# Tuning a minibinder against molybdenum cofactor biosynthesis protein B

The starting design is a 94-residue minibinder that rests its opening loop and its first and third helices against bacterial molybdenum cofactor biosynthesis protein B. All structures and binding outcomes here are computed estimates, and none has been measured.

Target sequence: MHVSAFVVTCSDSRNAARDESGRVLREVLEAEGHTVSGYKVIPDEPEAIRATVAEAREAGARVVLFTGGTGIGRRDSTVETLQALFEKTLPGFGELFRMLSYQEIGSPAMMSRATAGTYQGMILFALPGSPQAVRLGMHKLILPELGHAVRELTR

Starting design: DDDDFWRDYDLDDREDRRRYLRSEARYLRRLARRVRRLGGDDRELRRRYRRLARRARRFERRLDDYDDEEEFFELVDEDERLSDEFYEYEREAQ

The two are predicted to dock like this:
């Protein structure tokens, strides 16, 4: 099953021309036959994140993929903002992502707050802002299950 | 600036470009090691792996020699292709 996905980069410093993790997300989605229905680079701010989720819903997206804002720094607000929206959390996503990250980099993986959950007929994923982390999460977790997960939303 | 394990790099900065490619090369090397034996006795899978490993070694050798922005982004593109192909190989070989 192929789905409509909206890609969002949360960064205060990047723009679309220099957004490698956002570009990687779009490319791996399209290589698997999914449609990228929208793409934005936004500041890591709760109002911008909420507005973009609403925009993705109106664009018909079934999945919203966020990259950036998942660390423990003062500017990292993406996780808290998305978690406040979640109707159901997918705690297994974060658990598996940190396990896979641990295999690559060891104990620093515990600082990642990657998360996923459902919201208004969509699934929202939050990944760290590096291309390496995006490839790990997309290839090992999200892409293998994306069609199945979206089918489950409608039931 | 080494506290974030999935570090962001400023690719407008020459020093950060070098750090980025070296980090990517280390990651590719780990990925290549993880999938190295998954092909077992399958001749086609072993041949695919050898081709990927050869490209990855060539990529690593180029990291010390590049000297302009155009070459940097060519290396970024090759890193991305290698990463995707190693992940695809892993999926196919399991």
């Amino acid at each position: 099953m192929h789905v409509s996905a909206f890609v969002v980069t949360c960064s205060d410093s990047r723009n679309a021309a220099r957004d490698e993790s956002g570009r990687v997300l779009r490319e791996v989605l399209e290589a698997e036959g999914h449609t990228v229905s929208g793409y934005k680079v936004i500041p890591d701010e709760p109002e911008a994140i909420r507005a973009t989720v609403a925009e993705a819903r109106e664009a018909g997206a079934r999945v919203v993929l966020f990259t950036g804002g998942t660390g423990i720094g003062r500017r990292d607000s993406t996780v808290e903002t998305l978690q406040a929206l979640f109707e159901k959390t997918l705690p297994g996503f974060g658990e598996l992502f940190r396990m896979l990250s641990y295999q690559e980099i060891g104990s620093p993986a515990m600082m990642s707050r990657a998360t996923a959950g459902t919201y208004q007929g969509m699934i929202l994923f939050a990944l760290p802002g590096s291309p390496q982390a995006v490839r790990l999460g997309m290839h090992k977790l999200i892409l293998p299950e994306l069609g199945h997960a979206v089918r489950e939303l409608t039931r | 600036d080494d506290d974030d394990f999935w570090r962001d790099y400023d690719l407008d900065d020459r020093e950060d470009r070098r750090r980025y490619l070296r980090s990517e090369a280390r990651y590719l090397r780990r990925l290549a090691r993880r999938v190295r034996r998954l092909g077992g006795d399958d001749r086609e899978l072993r041949r695919r792996y050898r081709r990927l490993a050869r490209r990855a070694r060539r990529f690593e050798r180029r990291l010390d020699d590049y000297d302009d922005e155009e070459e940097f982004f060519e290396l970024v593109d090759e890193d991305e292709r290698l990463s995707d192909e190693f992940y695809e190989y892993e999926r196919e070989a399991q």

In the binder's loop, Phe5 and Trp6 lie against target Ile105 and Leu136, respectively. Helix 1 gathers around target Gln132 and Glu104, while the acidic helix 3 meets target Arg18, Arg23, Arg135 and Lys140.

Each trial mutates the parent, the best design so far, and only improvements are carried forward. Residues are the binder's unless marked as the target's.

## Trial 1: R7A and E24P

Can you make R7A and E24P without worrying about losing binding?

Result: No, predicted binding drops sharply. In the parent, loop residue Arg7 only grazes target Ser130, while Glu24 in helix 1 hydrogen-bonds to target Gln132. The variant cannot be placed reliably on the target. Proline may disrupt the helix, but the two mutations are not tested separately.

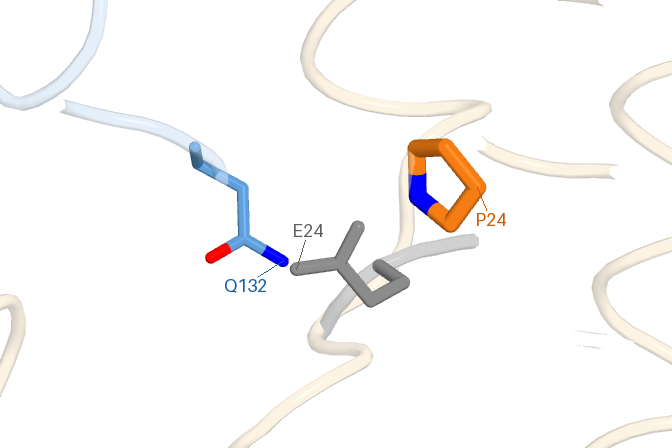
E24P beside target Gln132, with the old side chain gray, the new one orange and the target residue blue. The close-ups each come from a single predicted structure, whose polar contacts are dashed; some don't hold up in repeat predictions, and the text doesn't count them.

## Trial 2: Y9F

What's the binding outcome of Y9F?

Result: No meaningful shift is predicted. Neither ring makes a lasting target contact from this loop position, so the hydroxyl appears dispensable. The parent keeps Tyr9.

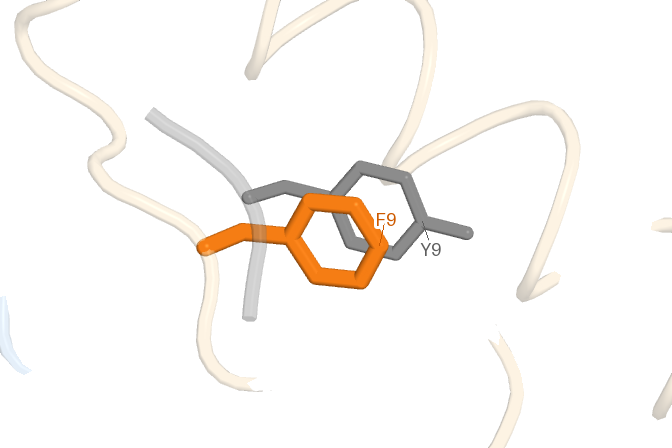
Y9F, with no target residue near enough to draw.

## Trial 3: L11F

Should L11F be considered a gain-of-binding variant?

Result: No, it is predicted to lose binding. Leu11 in the loop rests against target Glu20, and with phenylalanine no dependable binding arrangement emerges. The larger, rigid ring may fit poorly.

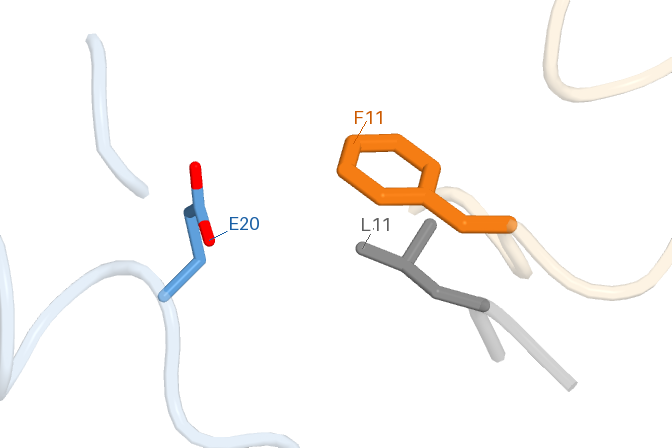
L11F beside target Glu20.

## Trial 4: E80S

Would E80S strengthen how the binder grips the target?

Result: Yes, it greatly strengthens predicted binding. Glu80 in helix 3 touches target Val24 and forms salt bridges with target Arg23 and Arg135, but also sits near the target's acidic Glu20 and Glu27. Ser80 hydrogen-bonds to target Arg135, and Asp77 picks up the bridge to target Arg23. A small neutral side chain probably relieves repulsion while leaving both arginines with partners. E80S joins the parent.

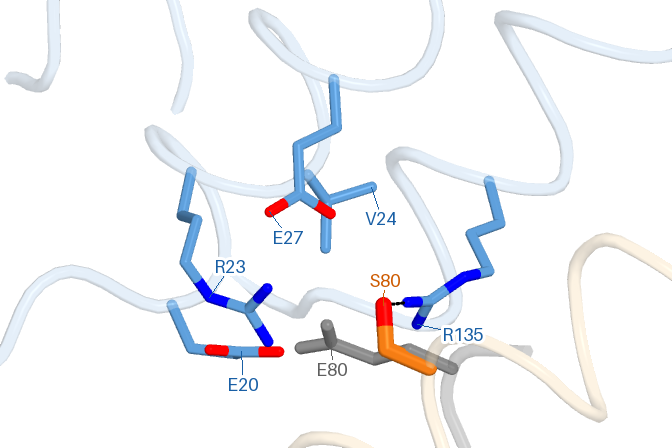
E80S among target Glu20, Arg23, Val24, Glu27 and Arg135.

## Trial 5: E90Q

Can you introduce E90Q without sacrificing binding?

Result: No, binding is expected to drop. The salt bridge from Glu90 in helix 3 to target Lys140 becomes a hydrogen bond. Glutamine is nearly the same size, which suggests that the charge matters.

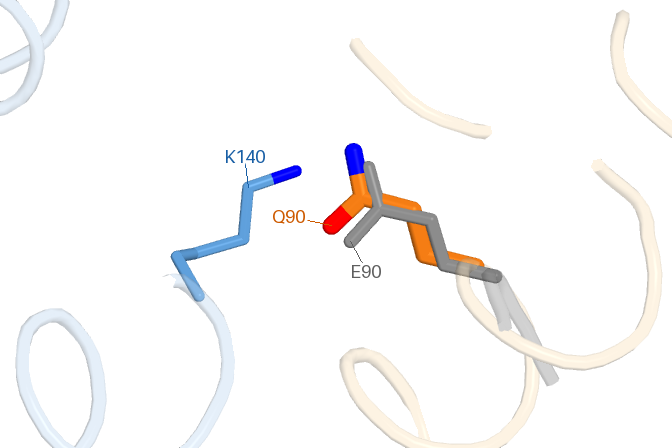
E90Q beside target Lys140.

## Trial 6: R7V and E88R

What happens to binding with R7V and E88R?

Result: An improvement is predicted. Val7, like the arginine it replaces, only brushes target Ser130. In helix 3, Glu88 has no stable partner, whereas Arg88 just reaches target Ala31 and Glu32. A positive charge may suit that acidic neighbor, but such faint contacts cannot show which mutation helps. Both join the parent.

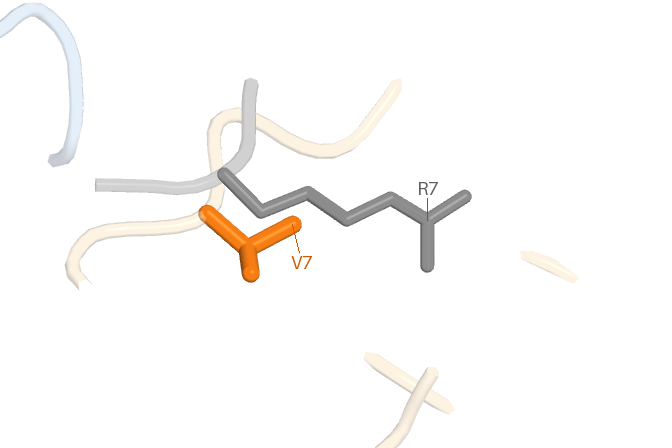
R7V, with no target residue within drawing range.

## Trial 7: E24L and E90V

Do E24L and E90V make a gain-of-binding variant?

Result: No, the predicted loss is large. In this parent, Glu24 hydrogen-bonds to target Gln132 and pairs with target Arg135, while Glu90 pairs with target Lys140. The variant finds no convincing position on the target. Hydrophobic side chains cannot supply those polar bonds, a plausible cause, though each mutation's share is unknown.

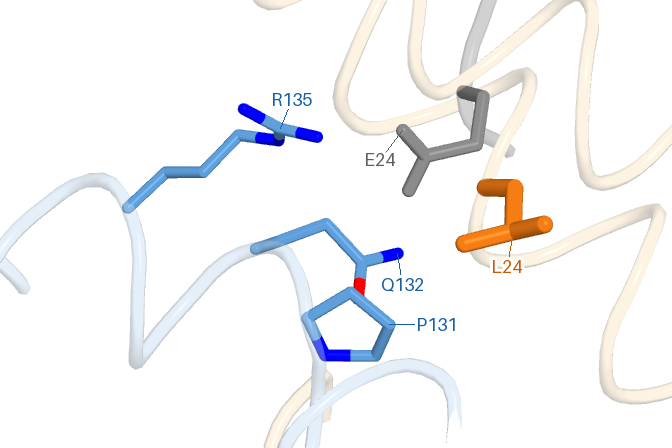
E24L with target Pro131, Gln132 and Arg135.

## Trial 8: Y27R

Would Y27R tighten the binder's grip?

Result: No, the modelled grip is far weaker. Tyr27 in helix 1 lies against target Glu104 and Gln132. Arginine forms a salt bridge with the first and still touches the second, so the contacts alone do not explain the loss. Perhaps a flexible chain cannot replace the ring's broad, firm surface.

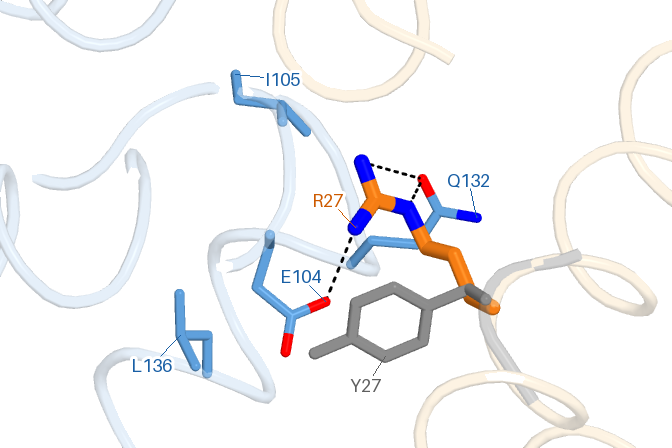
Y27R with target Glu104, Ile105, Gln132 and Leu136.

## Trial 9: D8P

Can you make D8P without putting binding at risk?

Result: No, computed binding falls. Asp8 in the loop forms a salt bridge with target Arg14 and touches target Gly129. Proline maintains neither contact, and losing the charge pair probably contributes.

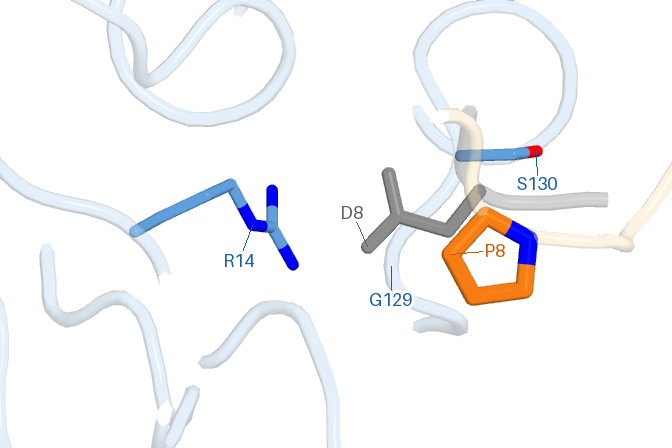
D8P near target Arg14, Gly129 and Ser130.

## Trial 10: R30I

What's the binding outcome of R30I?

Result: Predicted binding improves. Arg30 in helix 1 forms a salt bridge with target Glu104, whereas isoleucine nestles against it. Tyr27 gains a hydrogen bond to that glutamate, and Trp6 gains a backbone hydrogen bond with target Gln132. Meanwhile, Asp84 loses its bond to target His139 and sits near the like-charged target Glu27. A snugger fit seems to outweigh these costs. R30I joins the parent.

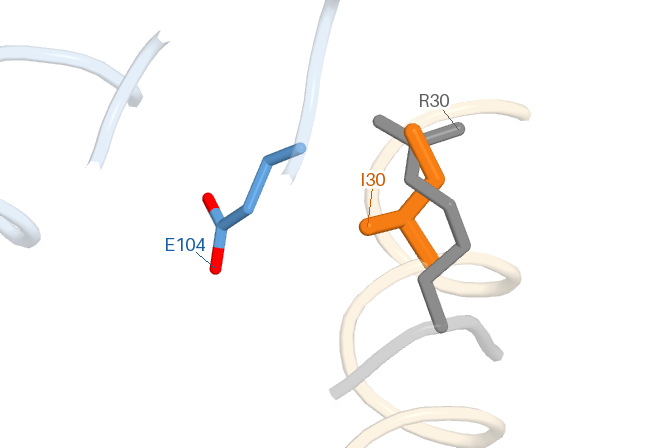
R30I beside target Glu104.

## Trial 11: V7R

Should V7R count as a gain-of-binding variant?

Result: No, it loses predicted binding. Either side chain only skims target Ser130, but restoring arginine removes the backbone hydrogen bond between Trp6 and target Gln132. This reversal isolates position 7 and suggests that valine helps indirectly, perhaps by shaping the loop.

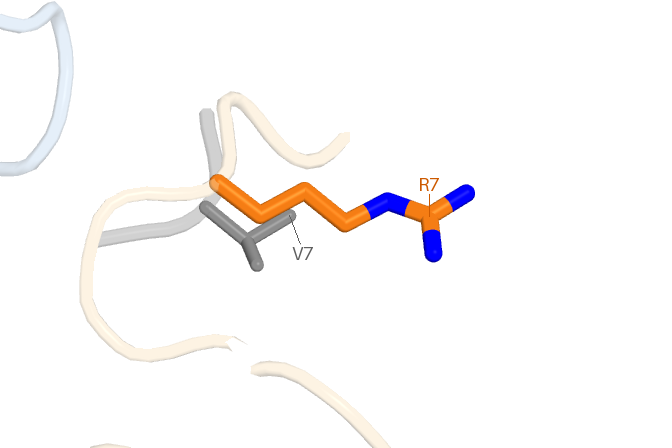
V7R, with no target residue close enough to show.

## Trial 12: E24Q

Would E24Q strengthen the binder's hold?

Result: No, predicted binding stays roughly where it was. Gln24 preserves the hydrogen bond and packing with target Gln132, and Ser80 adds a backbone hydrogen bond with target Arg135. Position 24 apparently does not need a charge. The parent keeps Glu24.

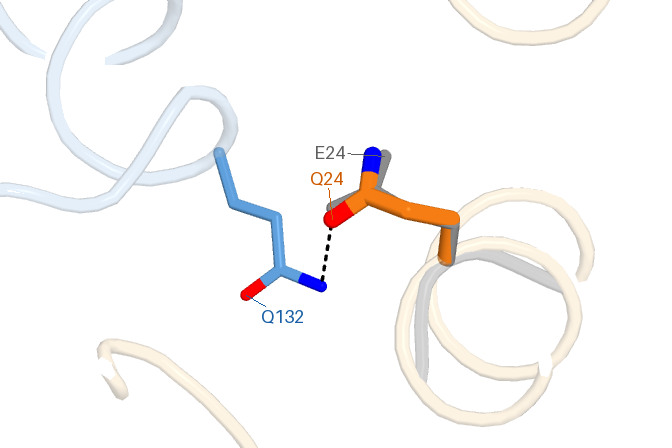
E24Q beside target Gln132.

## Trial 13: V76A

Can you introduce V76A without losing binding?

Result: No, binding is predicted to drop. Val76 in helix 3 sits against target Glu20, while alanine scarcely reaches it or target Arg23. Ile30 also loses contact with target Glu104, although Asp84 regains its bond to target His139. Valine's bulk probably helps seat the binder.

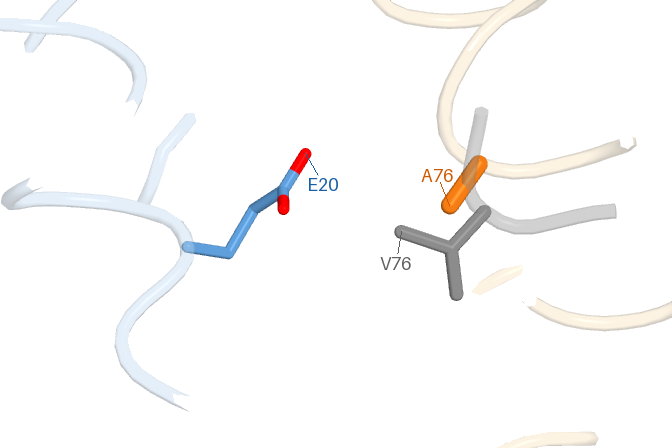
V76A beside target Glu20.

## Trial 14: S23V

How does binding respond to S23V?

Result: The prediction shows no meaningful shift. Ser23 in helix 1 hydrogen-bonds to target Gln132, whereas valine has no lasting contact, and Trp6 loses its backbone bond too. New contacts may compensate: Tyr27 meets target Ile105, Ser80 gains a backbone bond with target Arg135, and Ser83 bonds to target Gln132. The parent keeps Ser23.

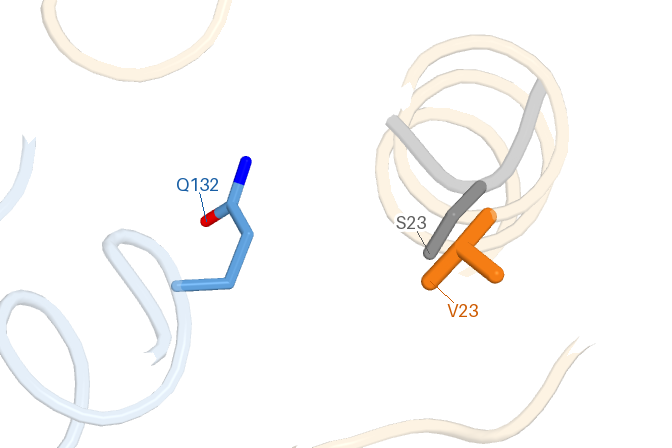
S23V beside target Gln132.

## Trial 15: E90D

Is E90D a gain-of-binding variant?

Result: No, its predicted effect is neutral. The shorter acid still forms the salt bridge with target Lys140, suggesting that charge matters more than length. Near target Arg18, Asp12 loses its packing and Arg17 is no longer a close like charge. The parent keeps Glu90.

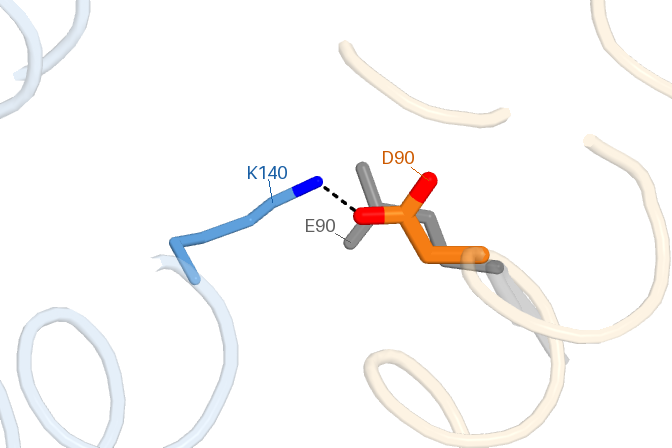
E90D beside target Lys140.

## Trial 16: Y20V

Would Y20V strengthen the grip on the target?

Result: No, it greatly weakens the predicted grip. Tyr20 in helix 1 leans on target Pro131, a contact valine does not keep. The binder shifts, and Trp6 and Ser23 lose their backbone bonds with target Gln132, though Asp84 bonds to target His139. Aromatic rings pair well with proline, and this one probably anchors the binder's orientation.

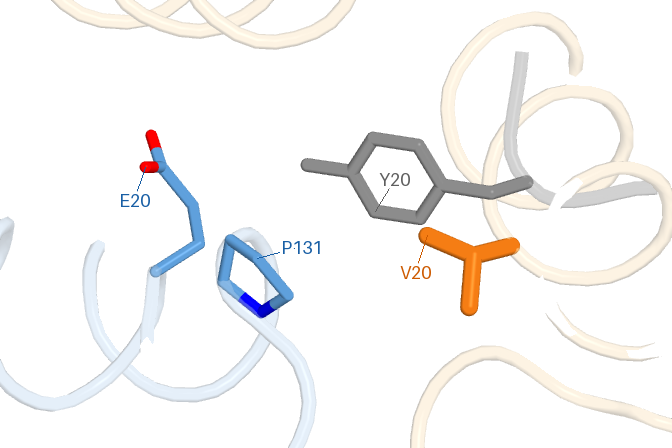
Y20V with target Glu20 and Pro131.

## Trial 17: F5W

Can you make F5W and expect to keep binding?

Result: No, modelled binding declines. Trp5 retains the loop's contact with target Ile105 and also reaches target Gln132, but Trp6 loses its backbone bond to that glutamine. The bigger ring may nudge its neighbor out of place.

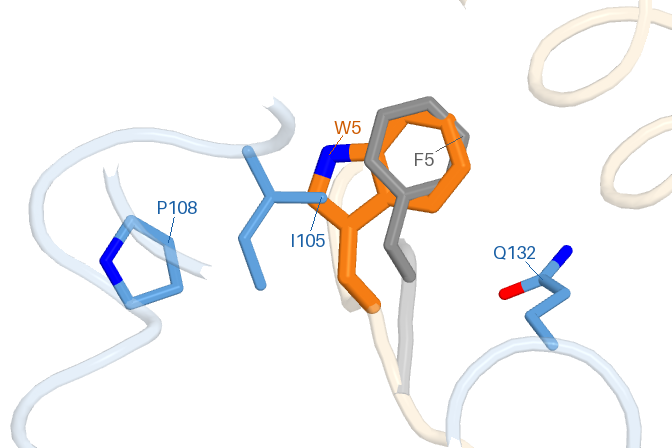
F5W with target Ile105, Pro108 and Gln132.

## Trial 18: D8T and I30Y

What's the binding outcome of D8T with I30Y?

Result: A reduction is predicted. Thr8 touches target Gly129 and Ser130 but lacks the salt bridge to target Arg14. Tyr30, like isoleucine, rests on target Glu104. Asp1 gains hydrogen bonds to target Ser11 and Ser13, yet Asp3 nears target Asp76, Phe5 and Tyr20 lose their packing, and Trp6 loses its backbone bond. Either mutation could be responsible.

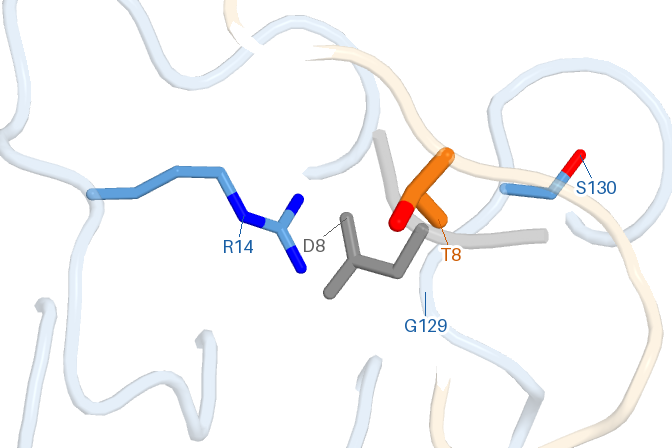
D8T near target Arg14, Gly129 and Ser130.

## What this target wants

The best design carries R7V, R30I, E80S and E88R, and its predicted binding is far better than the starting design's.

Final design: DDDDFWVDYDLDDREDRRRYLRSEARYLRILARRVRRLGGDDRELRRRYRRLARRARRFERRLDDYDDEEEFFELVDEDSRLSDEFYRYEREAQ

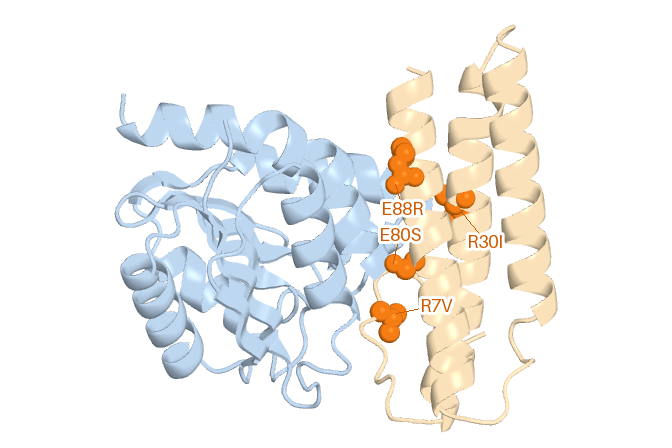
The whole final complex, with the target pale blue, the binder pale orange and side chains that differ from the start as orange spheres.

The predictions favor an aromatic core: Tyr20 on target Pro131, Tyr27 across target Glu104 and Gln132, and Phe5 on target Ile105. Trp6, never mutated here, also makes broad contact. Around this core they favor branched hydrophobic side chains, with valine at 7 and 76 and isoleucine at 30. Position 24 accepts glutamate or glutamine as a hydrogen-bond partner for target Gln132.

Charge is favored selectively. Acids suit position 8, facing target Arg14, and position 90, facing target Lys140. Small, neutral serine suits position 80, where the target mixes acids with arginines.

The predictions argue against giving up the rings at 20 and 27, enlarging 5 or 11, shrinking 76, putting arginine at 7, or removing the charge at 8 or 90. Proline and leucine at 24 are also suspect, though each appears only alongside another mutation. A salt bridge alone is no reason to choose a residue: at 27, 30 and 80, predicted binding is better with the uncharged side chain.